Side-chain preferences of a minibinder against a chagasin-like protein

An arginine projects from a strand of the target, offering a binder both a positive charge and a long stem against which nonpolar groups can rest. It belongs to a proteinase inhibitor I42 chagasin domain-containing protein from Mycobacteroides, whose sequence here may represent one domain. Every structure and outcome below is computed, and no binding has been measured.

The target sequence is: MRGWGLAVLLVGAVGCSSPVEQVSPSRTPVSSPGADVVATDFDNGGRVQLRVGQVFDIVLADDYETTNCQWHDKNGYDWAVLQPLGSLYDPHKKPPDGSQNATYTSRFTAKGPGAVHVTLSEEDNAYPPRVARSFSIDVDVTTESVNS

The 74-residue starting minibinder is: MKKKKKYKYLVEVFYKEGGKEKKVKFVFDDDDDDDDDELLELLEFLSKKEVLFVRIDGGKNSESLFEEILRFFR

This is the structural model for those sequences.
Amino acid sequence: MRGWGLAVLLVGAVGCSSPVEQVSPSRTPVSSPGADVVATDFDNGGRVQLRVGQVFDIVLADDYETTNCQWHDKNGYDWAVLQPLGSLYDPHKKPPDGSQNATYTSRFTAKGPGAVHVTLSEEDNAYPPRVARSFSIDVDVTTESVNS
Amino acid sequence: MKKKKKYKYLVEVFYKEGGKEKKVKFVFDDDDDDDDDELLELLEFLSKKEVLFVRIDGGKNSESLFEEILRFFR
């Protein structure tokens, strides 16, 4: 009956609502209809390779209705390489690992060859806003479209 | 006495007009019946403005809306 439990208790979600729960992280691929390439919370700090014309989604755990924090795209990258199309907060689509009750999706299209660094920031409504979480990914876009 | 939100989803359109960045919101109340008029108004707006991107605070069927709106920009 013992020897388990609360090894990792401290959820340091500062500047937003209260911490949610203790959960073991899981590596579960997430499909996003209409996207050719999908990155998730697991890909934070990583990189992805796209071909010109591909649609790329970043799909993150979210719970705006509980936390009052929203994901924002900082938009500082070169839109001639990677163009943002829009974002969706979906209160009915949960991340596969069950870490939160909803998902946030940011969708892009690869416009031209190059490399960009994408940064998303989950912020509260305070002044100045506090950052609860951040996500970043390096994106390389090439004109090569086939594996062969 | 707390009521849930009145709309099914909210679409924020960020656009450029006269060299300035602007934002407009479209509210969708029902996903089954009369959304066609509101959707047509949104699509007409997207076709006439220099749209930068859209932000959707979704509800039921919001993935279909996301797909439909974003096809417009491809």

The arginine is target Arg107. In the starting model, binder Val54, Ile56 and Gly58, in and just beyond the third strand, form backbone hydrogen bonds with target Leu85, Ser87 and Tyr89. The binder's second helix lies alongside, bringing Phe66, Glu67 and Leu70 against Arg107. All substitutions are in the binder, and each mutant is made from and compared with the incumbent, the best design up to that point.

The first mutant, p.Leu70Glu, replaces a helix residue that rests against target Leu85 and Arg107. What it produces is much weaker predicted binding. The mutant cannot be placed reliably on the target. Although glutamate might pair with arginine, the cost of burying a carboxylate beside Leu85 probably outweighs that attraction.

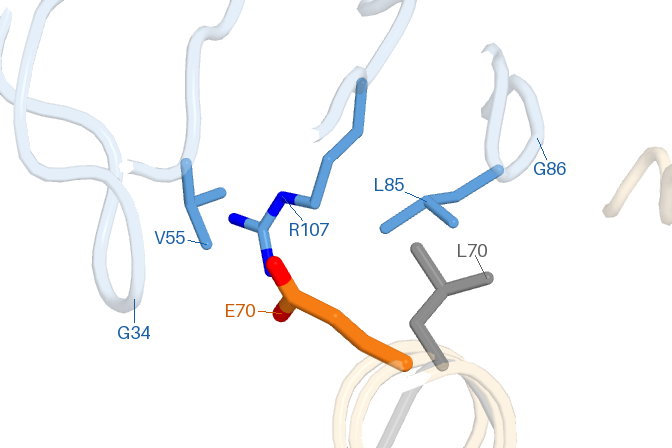
The p.Leu70Glu mutant is laid onto the earlier pose near target Leu85, Gly86 and Arg107, with the old side chain gray, the new one orange and target residues blue. Each close-up shows one of several predicted models, with close polar atoms joined by dashes; only those that persist from model to model count as bonds in the text.

Two loop substitutions follow: p.Lys5Asn, where lysine grazes target Glu65, and p.Gly58Phe, where glycine shares a backbone hydrogen bond with target Tyr89. The modelled interaction loses much of the incumbent's strength, and no trustworthy pose emerges. A phenyl ring may crowd the end of the paired strands, but the two effects cannot be separated.

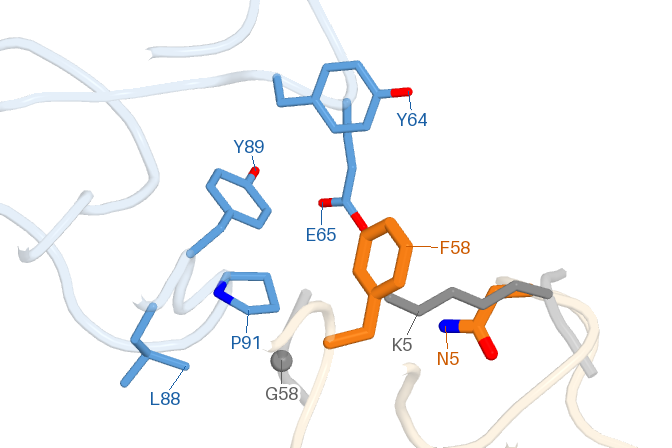
The p.Gly58Phe and p.Lys5Asn mutant is laid onto the earlier pose near target Tyr64, Glu65 and Tyr89.

The next mutant combines p.Gly59Lys, in a loop that skims target Asp90, Pro91 and His92, with p.Glu63Gln, at a helix position that forms a salt bridge with target Lys93 while lying near the like-charged Asp90. It is predicted to perform worse than the incumbent. Lys59 only brushes target Glu65, Pro91 and His92, while Gln63 settles against target Pro33. The missing salt bridge is a plausible cause, though Lys59 may contribute.

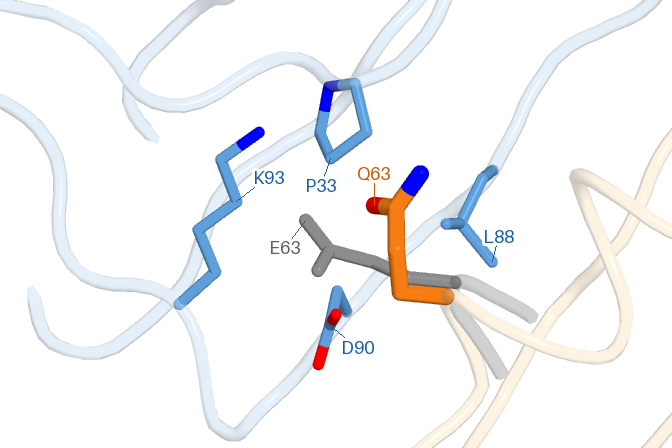
The p.Glu63Gln substitution is shown with target Pro33, Leu88, Asp90 and Lys93.

The pair p.Met1Gln and p.Arg74Gln alters both termini, where methionine has no persistent target contact and arginine lightly touches target Gly34 and Val55. What results is tighter predicted binding, and this mutant becomes the incumbent. Gln1 stays clear of the target and Gln74 retains only the faint contact with Val55. The contacts do not explain the gain; removing a positive charge near target Arg107 could help, but neither substitution is tested alone.

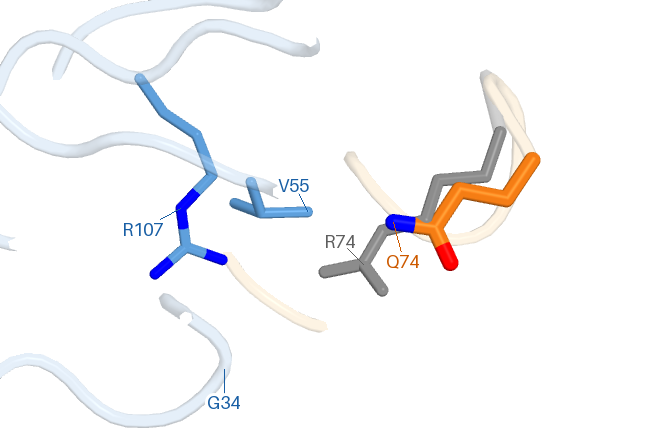
The p.Arg74Gln substitution is shown with target Gly34, Val55 and Arg107.

With p.Glu63Ala, the helix glutamate lying between target Asp90 and Lys93 is changed by itself. The computed interaction loses strength against the incumbent. Alanine scarcely reaches target Leu88 and Asp90, and binder Ser62 gives up its packing against Leu88. The attraction to Lys93 therefore seems worth more than the repulsion from Asp90 costs.

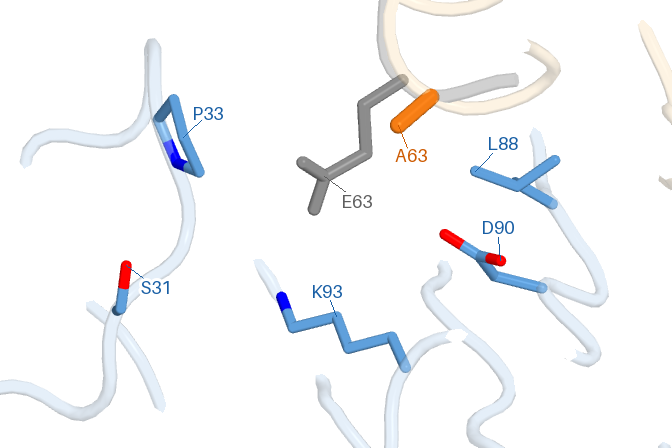
The p.Glu63Ala substitution is shown with target Leu88, Asp90 and Lys93.

The substitution p.Phe66Thr concerns the helix residue whose ring covers target Gly86, Ser87, Leu88 and Arg107. This mutant is expected to perform far worse than the incumbent, and its position on the target is uncertain. Threonine is probably too small and polar to cover that surface, and its branched side chain is also less suited to a helix.

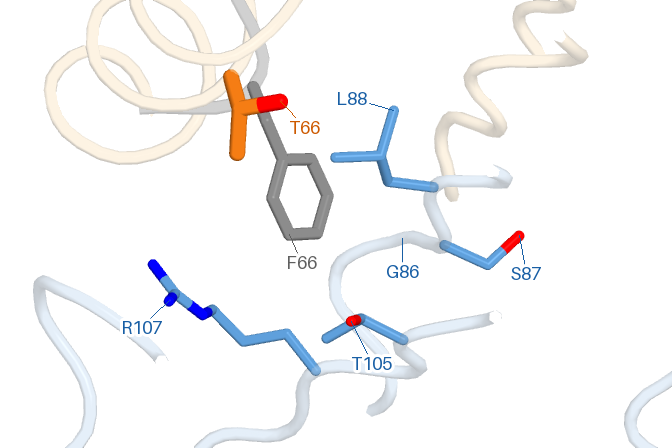
The p.Phe66Thr mutant is laid onto the earlier pose near target Gly86, Ser87, Leu88 and Arg107.

In p.Glu63Lys, the helix residue bridging to target Lys93 has its charge reversed. What this produces is much weaker predicted binding, with no dependable pose. Lysine might have paired with target Asp90, but the series suggests that Lys93 matters more: both mutants with a neutral residue here fall behind, and the one with a positive residue suffers a large loss.

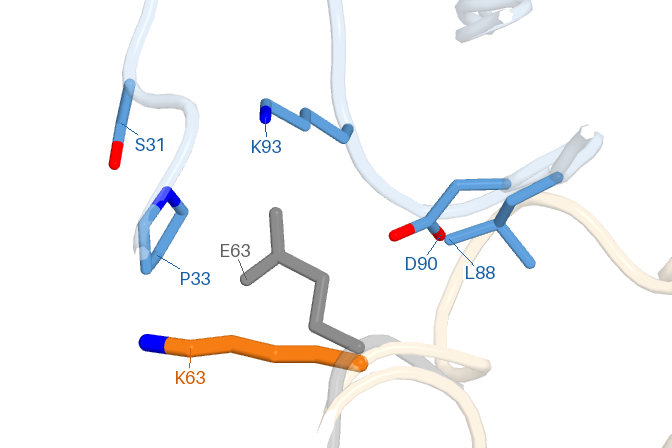
The p.Glu63Lys mutant is laid onto the earlier pose near target Asp90 and Lys93.

The substitution p.Lys2Gly removes a side chain from the amino-terminal loop, where it has no lasting contact with the target. The modelled interaction roughly keeps the strength of the incumbent, which is retained. Glycine makes no steady contact either, consistent with a position outside the interface.

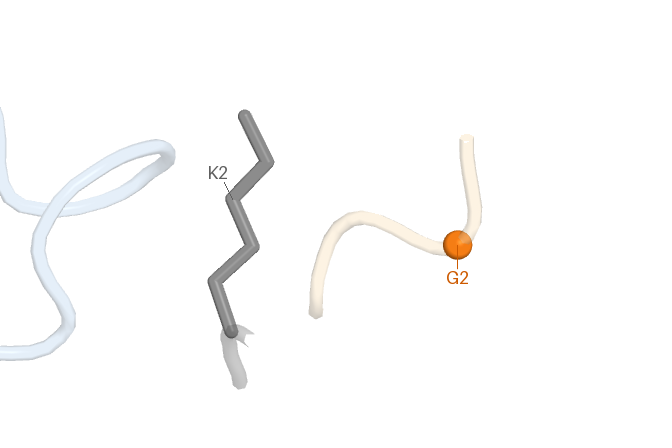
The p.Lys2Gly site is shown with the old binder laid onto the new pose and no target residue close enough to draw.

Neighbours in the third strand change together in p.Leu52Ile and p.Phe53Glu. Both original residues lean on target Trp79, and the phenylalanine also meets target Leu85. The mutant is predicted to perform far worse than the incumbent and has no well-defined placement. Putting a charge on this hydrophobic patch is the likelier cause, although the altered branching at position 52 cannot be excluded.

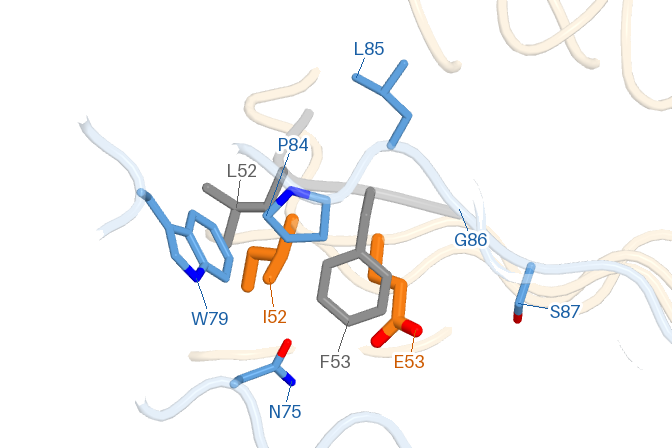
The p.Phe53Glu and p.Leu52Ile substitutions are shown with target Trp79, Pro84 and Leu85.

The substitution p.Leu70Met returns to the helix leucine that lies against target Leu85 and Arg107. What it yields is tighter predicted binding, and it is carried forward. Methionine keeps both contacts and adds target Gly86, although binder Ser62 no longer packs against target Leu88. A flexible, unbranched chain presumably fits closer to the target strand while preserving the nonpolar character that glutamate lacks.

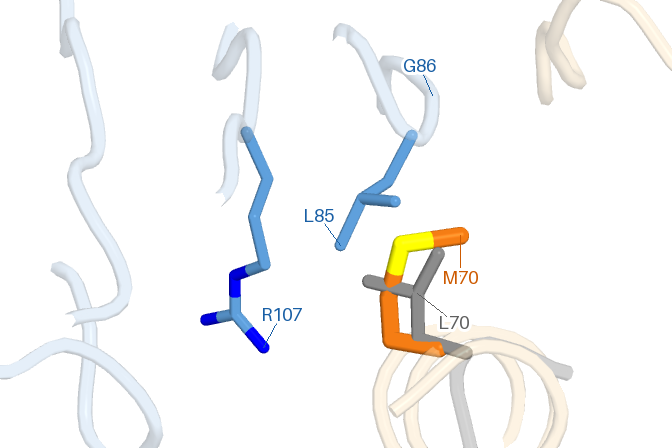
The p.Leu70Met substitution is shown with target Leu85, Gly86 and Arg107.

A single hydroxyl is added by p.Phe66Tyr, on a helix ring that now contacts target Thr105 as well as Gly86, Ser87, Leu88 and Arg107. The computed interaction loses a great deal of strength against the incumbent, and the pose becomes unreliable. The hydroxyl may find neither room nor a hydrogen-bonding partner. Together with the threonine result, this suggests a closely fitted, nonpolar site.

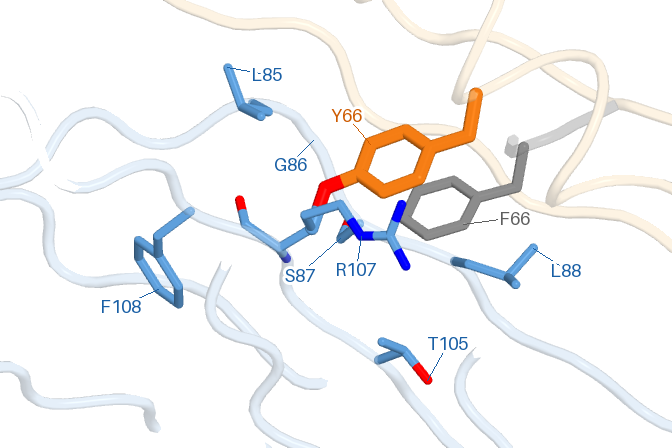
The p.Phe66Tyr substitution is shown with target Gly86, Leu88, Thr105 and Arg107.

Two helix positions change in p.Ser62Asn and p.Glu67Arg. The serine is in marginal contact with target Leu88 and Asp90, and the glutamate forms a salt bridge with target Arg107. This mutant is expected to perform far worse than the incumbent, with no credible docking. Turning a salt bridge into a meeting of two arginines is the natural explanation, though asparagine's share is unknown.

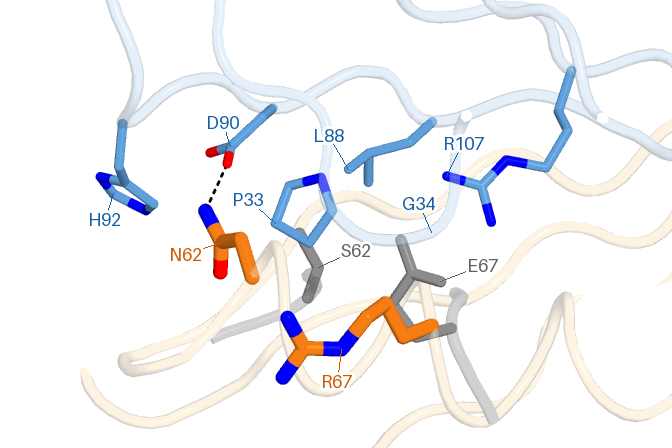
The p.Ser62Asn and p.Glu67Arg substitutions are shown with target Leu88, Asp90 and Arg107.

Near the end of the same helix, p.Phe73Leu replaces a ring that rests on target Leu85. What it produces is tighter predicted binding, and it joins the incumbent. Leucine makes only slight contact with Leu85, so added contact does not account for the gain. The smaller side chain may let the helix settle more comfortably.

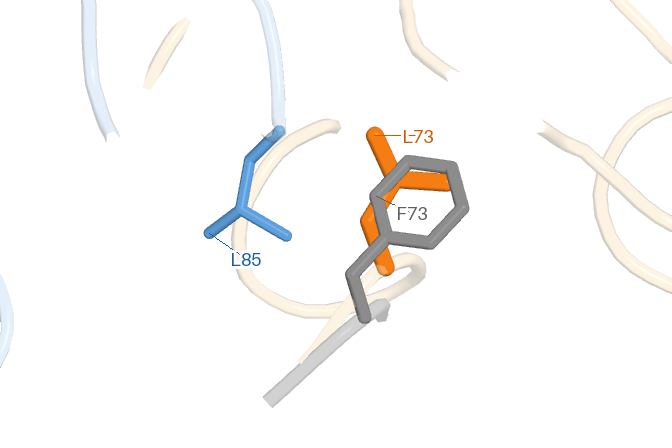
The p.Phe73Leu substitution is shown with target Leu85.

The next mutant pairs p.Phe53Trp, in the strand against target Trp79 and Leu85, with p.Phe66Asp, in the helix against target Ser87, Leu88, Thr105 and Arg107. Its modelled interaction is far weaker than the incumbent's, and no pose can be assigned with confidence. Given the other results at position 66, a short, charged aspartate could suffice to explain the loss, so little can be concluded about tryptophan at position 53.

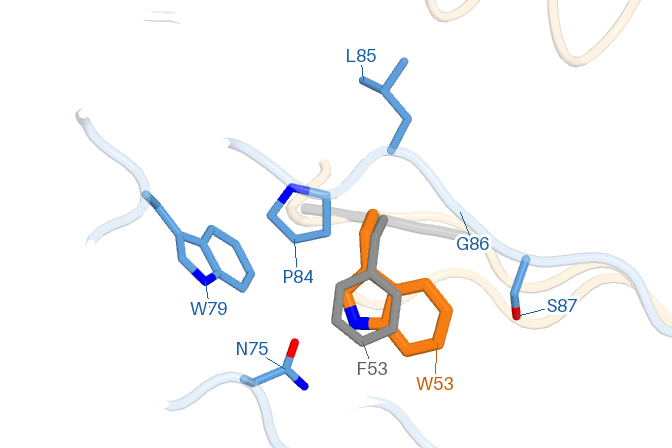
The mutant carrying p.Phe53Trp is laid onto the earlier pose near target Trp79, Pro84 and Leu85.

The substitution p.Gln74Phe alters the terminal residue, which in the current incumbent lies against target Leu85. The mutant is predicted to perform far worse than the incumbent. Phenylalanine also contacts Leu85, but binder Phe66 exchanges target Thr105 for Gly86, and binder Met70 loses its contact with Gly86. The bulky ring may shift the helix, although these modest rearrangements do not fully explain so large a loss.

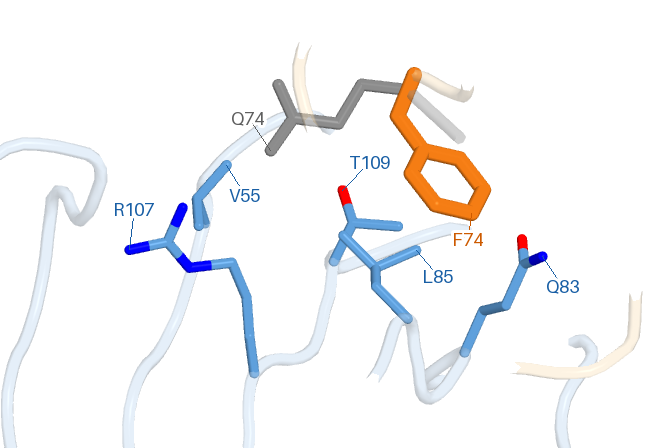
The p.Gln74Phe substitution is shown with target Val55, Leu85, Arg107 and Thr109.

In the third strand, p.Arg55Asp replaces a hydrogen-bond donor to the backbone of target Trp71, and the accompanying p.Asp57Ile replaces a residue that grazes target Tyr64 and Tyr89. What they produce is essentially unaltered predicted binding, and neither is kept. Asp55 forms hydrogen bonds with the backbone and side chain of target Ser87, while Ile57 nestles against Tyr64. These new contacts may simply offset the lost bond to Trp71.

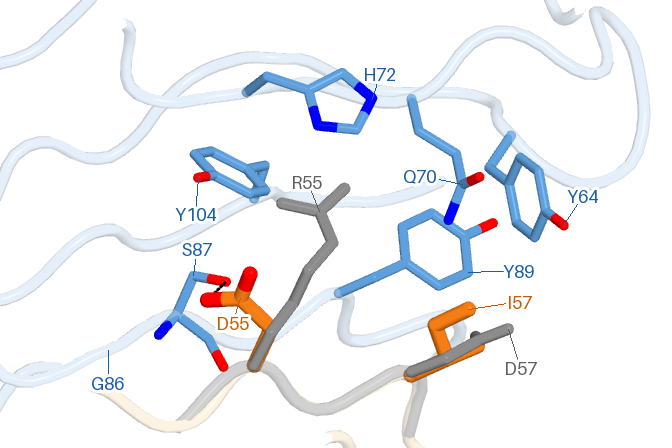
The p.Arg55Asp and p.Asp57Ile substitutions are shown with target Tyr64, Ser87 and Tyr89.

The substitution p.Glu21Val lies in the second strand, at a position without sustained target contact. The computed interaction keeps about the strength of the incumbent, which stays in place. Valine likewise remains away from the target, which probably explains the indifference.

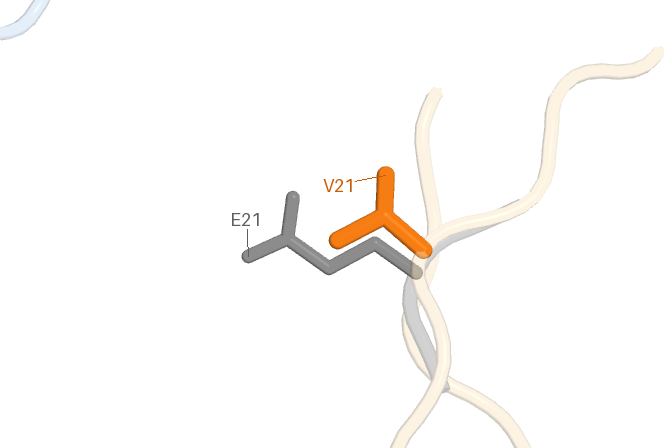
The p.Glu21Val site is shown with no target residue close enough to draw.

The best design overall thus carries p.Met1Gln, p.Leu70Met, p.Phe73Leu and p.Arg74Gln. It is predicted to bind far better than the starting design, and its interface is modelled with confidence.

Its sequence is: QKKKKKYKYLVEVFYKEGGKEKKVKFVFDDDDDDDDDELLELLEFLSKKEVLFVRIDGGKNSESLFEEIMRFLQ

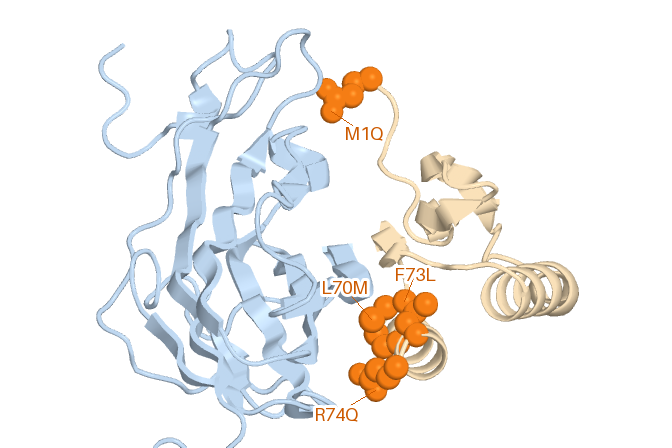
The whole final complex is shown with the target pale blue, the binder pale orange and the side chains that differ from the start as orange spheres.

The predictions favor a binder that pairs a strand with the target backbone from Leu85 to Tyr89, through binder positions 54, 56 and 58, and sets a helix beside it. Nonpolar side chains carry the centre of the interface: phenylalanine at 66 against target Leu88, Thr105 and Arg107, methionine at 70 across target Leu85, Gly86 and Arg107, and Ile56 against target Leu88. Binder Leu52 and Phe53 cover target Trp79. Glutamates at 63 and 67 complement target Lys93 and Arg107, with firmer evidence for 63. At the carboxyl end, leucine at 73 and glutamine at 74 are preferred to phenylalanine, whereas positions 2 and 21, and 55 and 57 as a pair, tolerate the changes tried.

The models disfavor threonine or even tyrosine at 66, a carboxylate at 70, and removal or reversal of the charge at 63. On the weaker evidence of paired substitutions, they also argue against a charge at 53, bulk at 58 and a positive residue at 67. This target appears to want closely fitted nonpolar side chains along its exposed strand, flanked by acidic residues facing its lysine and arginine.